Designing a nanobody against a bacterial NifU domain

One arginine stands out at this site on a bacterial NIF system FeS cluster assembly NifU C-terminal domain-containing protein: it projects from a helix and meets all three CDR loops of our starting nanobody. Every structure and binding outcome here is a computed prediction, with no measurement behind it.

Target: MGSLPAGVAEELTGSVTERIEQLLTDHINPGLAAHGGYASLVEVSDDGVATVLMGGGCQGCSVSAVTLSEGIKRMILEAIPEVTDVVDATDHAAGTSPYYS

Starting binder: QVQLQESGGGLVQAGGSLRLSCAASGSLSSINDMGWYRQAPGKEREFVATITSEGGTYYADSVKGRFTISRDNAKNTVYLQMNSLKPEDTAVYYCAVVDVTLTGTLTYDEYWGQGTQVTVSS

In silico complex, binder last:
């Protein structure tokens, strides 16, 4: 399982940027806040690549950055058809778990 | 709730090999990783390796080429094959699982095992 629930994409309104920000606010960041973290949108390129940055407890976390990033990426790609890829720009190497290569 | 049970630690001569196992009980979502972390006396816990539910593998630079992570999804078990062991690999090795759920709101859970001692003598 890992599919976005029905109706989430239909809730989102506005530009690509606005829809990503709504998704982060309403569907991603509440779950990250339980662990002291958040994710933010840095930019969306002309070819549809969204760059996200994790902060708070999600930056430098000794576990979970890979799978958490994949979950965020999957939500964005499924909800926002204009997005072609999602890149995690967080410097996880600043923490104790430098497993992004 | 997921419970983790590590096994396979022990004492080994430098240059030798060990295979660690960690079995997870309970249900994981389709988005997870299972991995290994280690803590030597007087040091912070450090990442060793992880394998995602889709088969992607990631390794700390200090173990690349020597350690191989794999998983058996039917058994919910992750393995760490440790070859060419060095005294600096001596540590307690912890199994950890990260489970991410996408139902409505993204959530994630971390689960940790109790650790298994690996000692590499020179």

Numbering runs sequentially along each chain, without an antibody scheme. The arginine is target R74, which forms a salt bridge with binder E54 and lies against binder I31 and L102. Nearby, target T67 hydrogen bonds with binder D33, while the CDR3 backbone bonds to target H27 and H35.

Variant 1. For L102→Y, T103→S, G104→T and T107→S, all in CDR3, the model expects binding to rise. Like the leucine, Y102 touches target G2, R74 and M75. It gives up target G71 but reaches S3, L4 and E78, hydrogen bonding to E78 and, backbone to backbone, to S3. T104 keeps the backbone bond to target H27 and adds contact with P5 and V8, while positions 103 and 107 make little or no contact. Elsewhere, a few contacts are lost and one is gained. Broader coverage may explain the improvement, but no single substitution can take the credit. All four carry forward as the current lead.

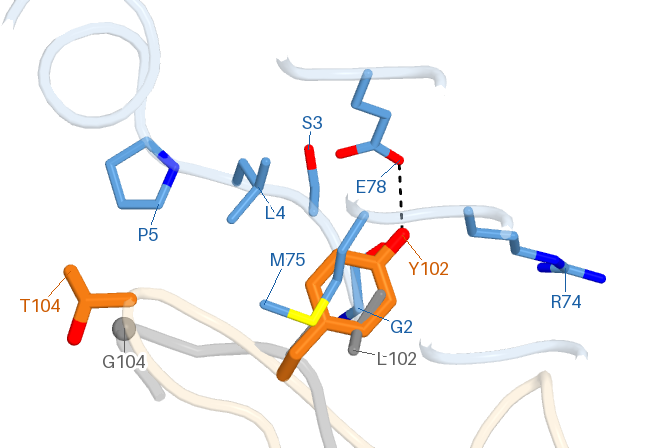
L102→Y and G104→T near target S3, P5, R74 and E78, with old side chains gray, new ones orange and target residues blue. Throughout, dashed lines are the polar contacts of just the one model drawn; only those that persist from model to model count as bonds in the text.

Variant 2. The D33→N variant, in CDR1, is predicted to be less able to bind the target. Both side chains hydrogen bond to target T67, so the contacts do not explain the decline. The negative charge may matter, and the current lead keeps D33.

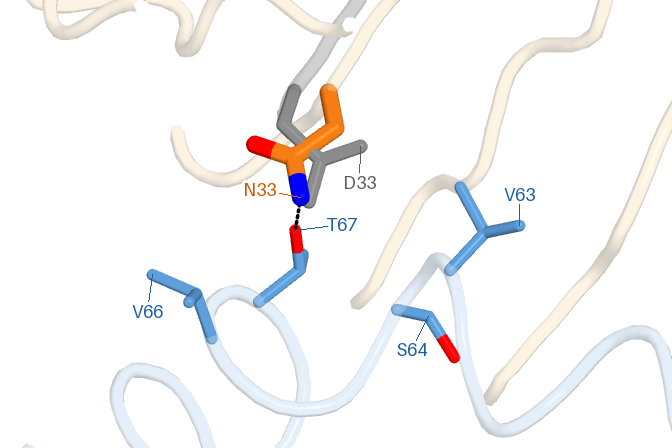
D33→N beside target V63, S64, V66 and T67.

Variant 3. The Y108→L form is expected to grip the target about as tightly as the current lead. This CDR3 position retains its backbone bond to target H35 and its packing against H35 and L68. The aromatic ring therefore seems dispensable, but with nothing gained, Y108 stays.

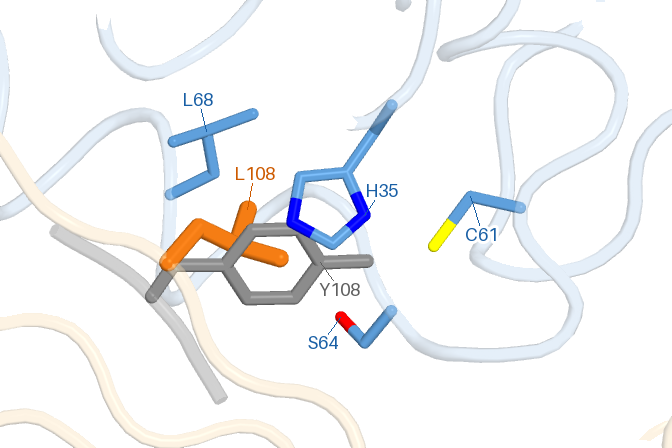
Y108→L beside target H35 and L68.

Variant 4. Following Y102→S, the modelled complex is far less stable. Tyrosine spans the target's N-terminal segment and the helix bearing R74, M75 and E78, whereas serine only grazes target S3. The salt bridge from binder E54 to target R74 also disappears. A hydroxyl apparently achieves little without the ring's reach and surface, so Y102 remains.

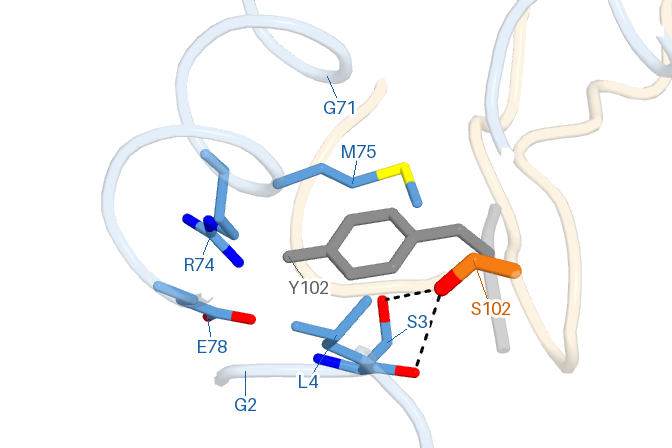
Y102→S among target G2, S3, L4, R74, M75 and E78.

Variant 5. Here is the takeaway for I31→Q: predicted binding deteriorates sharply. In the current lead, this CDR1 isoleucine rests against target T67, E70 and R74; with glutamine, the binder cannot be placed reliably. Polar and charged residues also offer carbon surfaces, which probably suit a compact hydrophobic partner better than a flexible amide. I31 is kept.

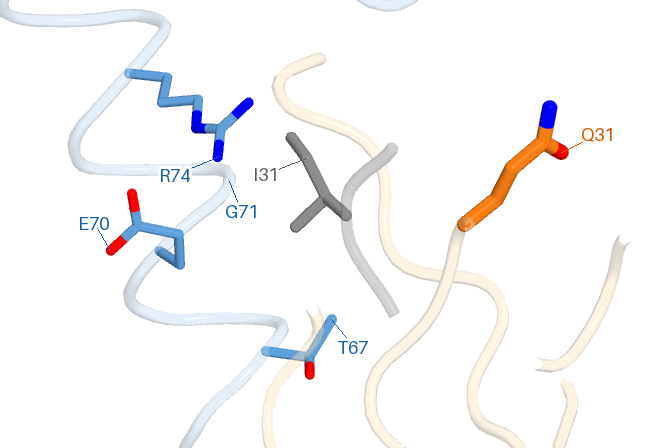
I31→Q laid onto the current lead's pose, near target T67, E70 and R74.

Variant 6. If T101→V were made, binding would be expected to weaken. This CDR3 threonine only brushes target M1, and valine makes no lasting contact, so direct contacts explain little. Exchanging a hydroxyl for a methyl may affect how the loop sits, as packing shifts at binder T104, T105 and L106. The current lead is unchanged.

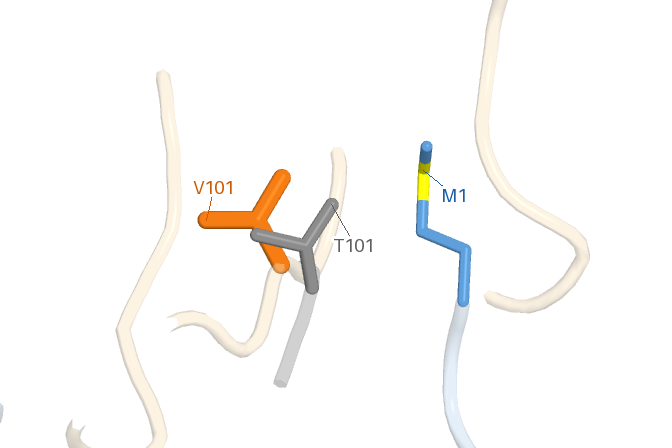
T101→V with target M1.

Variant 7. For N32→L, in CDR1, the model expects binding to fall steeply. Either side chain scarcely reaches target T67, and the only contact lost is between binder T104 and target P5. Variant 3 loses that contact without penalty, so the contacts leave this result unexplained. Asparagine may help shape CDR1, and it stays.

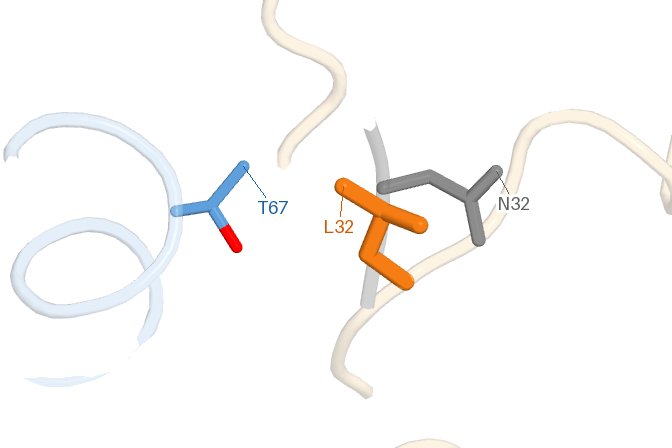
Binder N32→L with target T67.

Variant 8. The variant combining D33→L, Y102→L, T104→D and L106→F is predicted to be much less able to bind. No dependable pose emerges, so we reason from the old contacts. Leucines cannot reproduce the side-chain hydrogen bonds to target T67 and E78, and aspartate puts a charge where threonine meets nonpolar target P5 and V8. Phenylalanine may crowd the space among target I28, L32, G71 and M75. Any of these could contribute, and none is adopted.

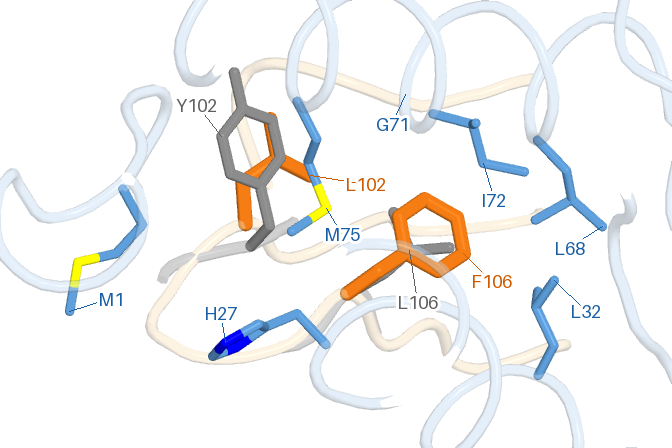
L106→F and Y102→L with target H27, L32, G71 and M75.

Variant 9. The form with S30→P, T52→R, Y102→H and L106→M grips the target far less tightly in the prediction, and its placement is uncertain. Binder S30 and T52 previously just skim target R74 and V66, respectively, while Y102 and L106 pack extensively. Proline could constrain CDR1, arginine adds bulk and charge to CDR2, and the other two substitutions reshape the CDR3 surface that meets target M75. These effects cannot be separated, and the set is dropped.

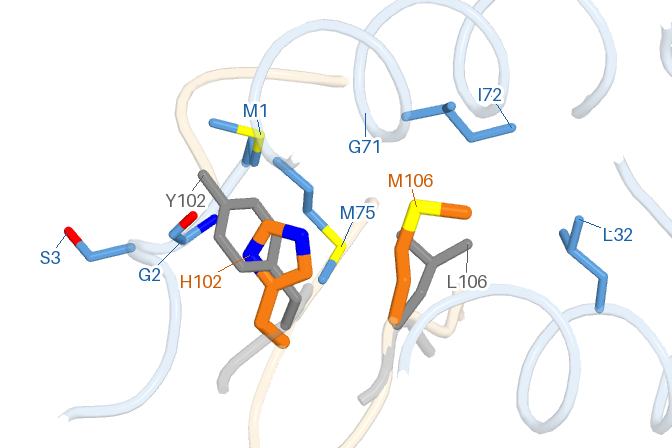
Y102→H and L106→M with target G2, S3, L32 and M75.

Variant 10. Following I31→W, D33→R, V100→N and Y102→N, the complex is predicted to be much less stable, with no trustworthy pose. In the current lead, the first three positions all meet target T67, and V100 also covers target L68. Added bulk, reversed charge and new polarity thus converge on one patch, just as position 102 loses its ring. The cause could lie with any of them, and the current lead stands.

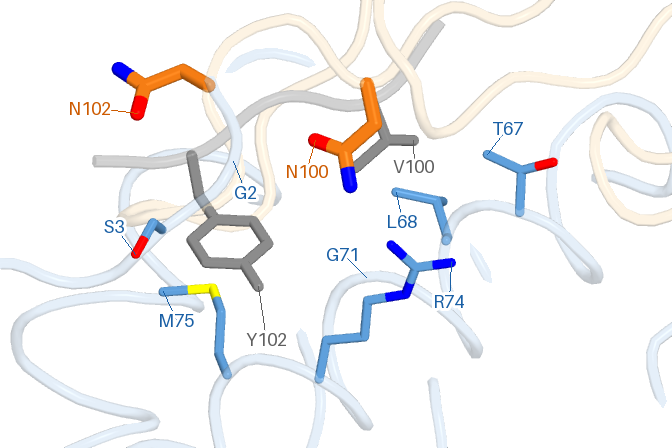
Y102→N and V100→N laid onto the current lead's pose, near target T67, L68, R74 and M75.

Variant 11. The takeaway for Y102→H alone is that computed binding deteriorates. Histidine keeps most of tyrosine's packing and a hydrogen bond to target E78, but loses the packing against E78 and the backbone bond to target S3. Binder E54 also loses its salt bridge. The penalty is milder than with serine, suggesting that a smaller ring does part of tyrosine's job. Y102 is retained.

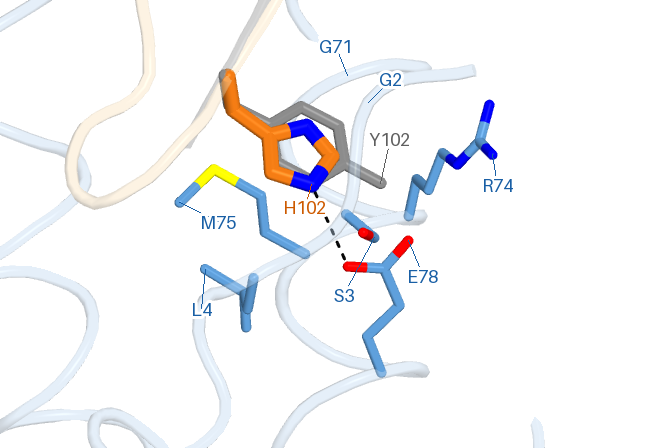
Y102→H among target S3, L4, R74, M75 and E78.

Variant 12. If T101→S were made, the model suggests binding would improve. Threonine's glancing contact with target M1 gives way to no steady contact, and some neighbouring interactions are lost, including the backbone bond between binder Y102 and target S3. The contacts do not account for the gain. Taken with the valine result, it suggests that this loop position prefers a small, polar, unbranched residue. S101 joins the current lead.

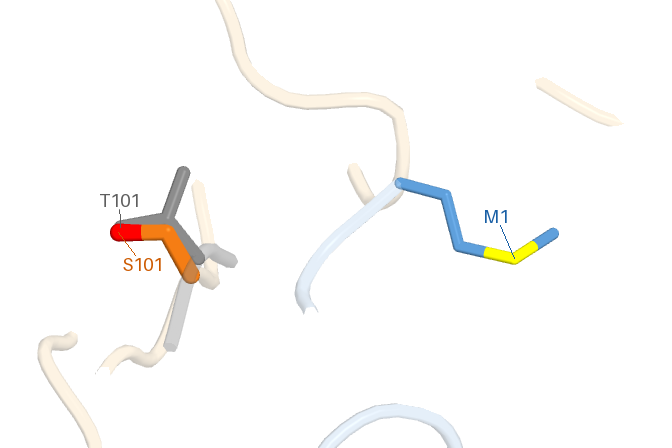
T101→S with target M1.

Variant 13. For Y58→H, Y102→F, Y108→D and E110→D, the model expects binding to fall a long way and finds no reliable pose. Phenylalanine lacks the hydroxyl that can bond to target E78, while histidine and aspartate replace tyrosines lying against hydrophobic target V66 and L68, respectively. Binder E110 only grazes target C61 beforehand. Lost hydrogen bonding and poorer packing are both plausible, but neither is isolated. Nothing carries forward.

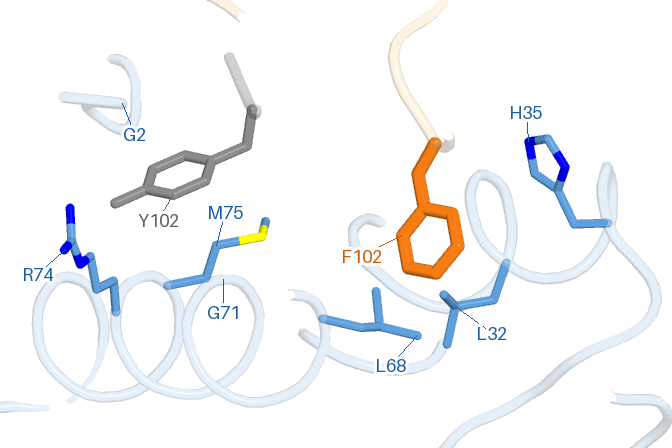
Y102→F laid onto the current lead's pose, with target G2, G71, R74 and M75.

Variant 14. The Y108→K variant is expected to leave the binder less able to bind. Lysine preserves the backbone bond to target H35 and the packing against H35 and L68, so lost contacts are not the explanation. Since leucine is tolerated here, the likelier cost is a charge beside hydrophobic target L68. Y108 stays.

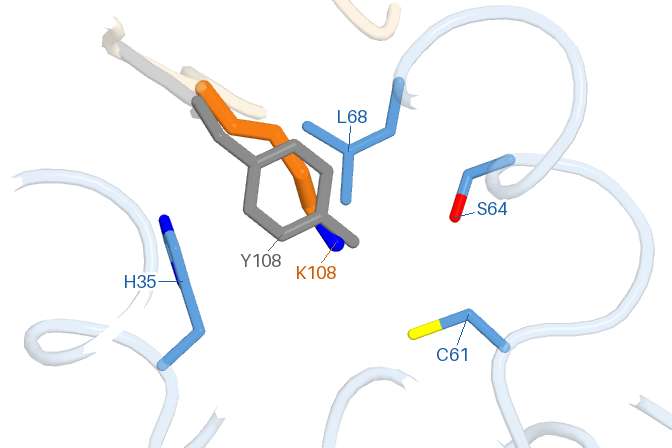
Y108→K beside target H35 and L68.

Variant 15. The Y102→R form is predicted to grip far less tightly, and no clear binding arrangement emerges. Tyrosine in the current lead hydrogen bonds to target E78 and the backbone of target G2. Arginine might in principle pair with E78, but it lacks the ring and would bring a positive charge close to target R74. Either could be costly, and the tyrosine is kept.

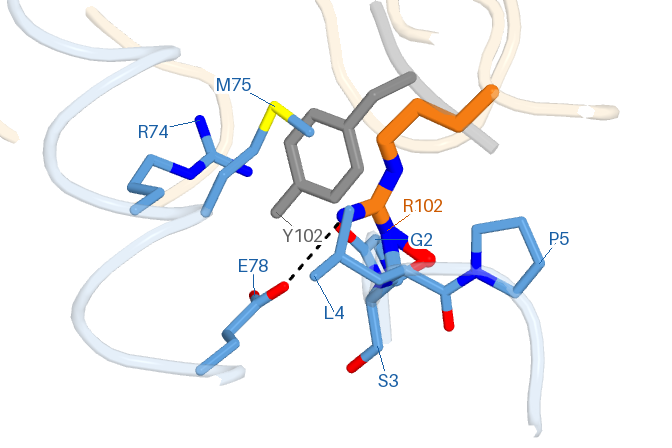
Y102→R with target G2, R74, M75 and E78.

Variant 16. Following Y58→I, in CDR2, the modelled complex is more stable. Isoleucine lies against target V66, as tyrosine does, and binder T52 now packs there too, although binder L106 loses contact with target I28. The smaller, branched side chain may let CDR2 settle more closely around the valine. I58 enters the current lead.

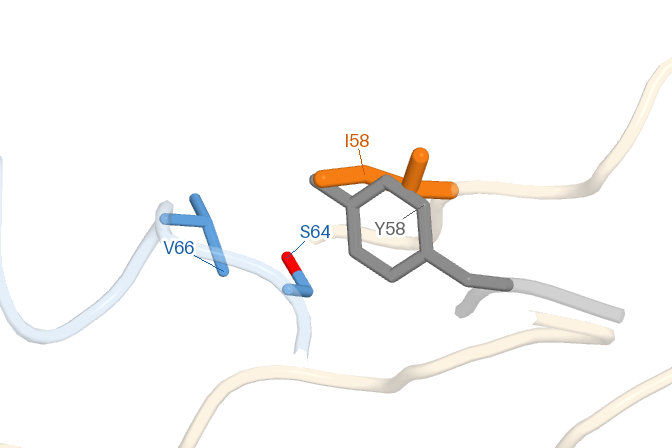
Y58→I beside target S64 and V66.

Variant 17. The takeaway for I31→L, N32→P, D33→G and I58→T is that predicted binding deteriorates greatly, leaving the pose unresolved. In the current lead, N32 and D33 both hydrogen bond to target T67. Proline restricts the backbone, glycine removes a bonding side chain, and leucine alters the shape presented to target E70 and R74. Threonine offers target V66 less hydrophobic surface. Their individual costs are unknown, and all four are discarded.

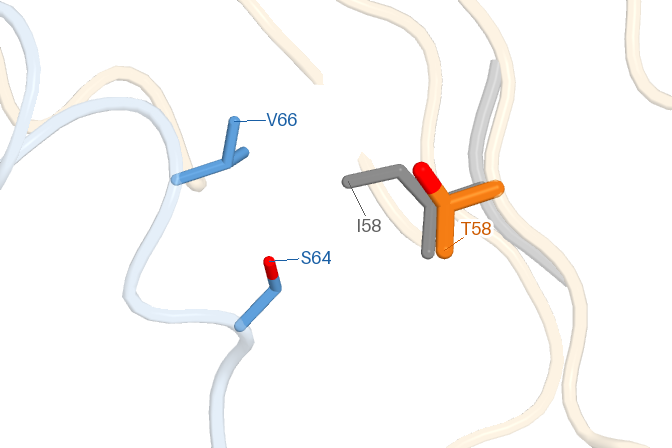
I58→T laid onto the current lead's pose, beside target S64 and V66.

The best design overall is variant 16, which carries Y58→I, T101→S, L102→Y, T103→S, G104→T and T107→S. It is predicted to bind far better than the starting nanobody, and its interface is modelled with confidence.

Final binder: QVQLQESGGGLVQAGGSLRLSCAASGSLSSINDMGWYRQAPGKEREFVATITSEGGTIYADSVKGRFTISRDNAKNTVYLQMNSLKPEDTAVYYCAVVDVSYSTTLSYDEYWGQGTQVTVSS

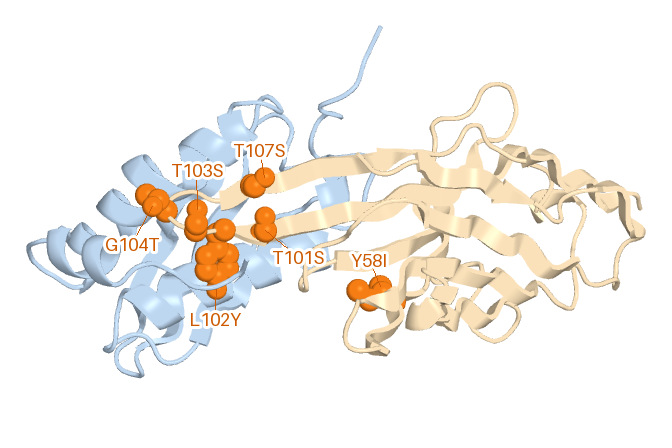
The whole final complex, with the target pale blue, the binder pale orange and side chains that differ from the start as orange spheres.

What does this target want from a binder? In CDR3, the predictions favor tyrosine at 102, bridging the target's N-terminal segment and the helix at R74, M75 and E78. They prefer serine at 101 and an uncharged, hydrophobic side chain such as tyrosine or leucine at 108. Backbone bonds from binder T104 and L106 to target H27, and from binder Y108 to target H35, line this loop. Binder V98, V100 and L106 supply nonpolar packing, though none is tested alone.

In CDR1, the predictions favor hydrophobic I31 against target E70 and R74, with N32 and D33 beside target T67. In CDR2, they favor isoleucine at 58 against target V66, and the best design retains the salt bridge from binder E54 to target R74. On the binder, they argue against serine, arginine or, less severely, histidine at 102, as well as glutamine at 31, leucine at 32, asparagine at 33, valine at 101 and lysine at 108.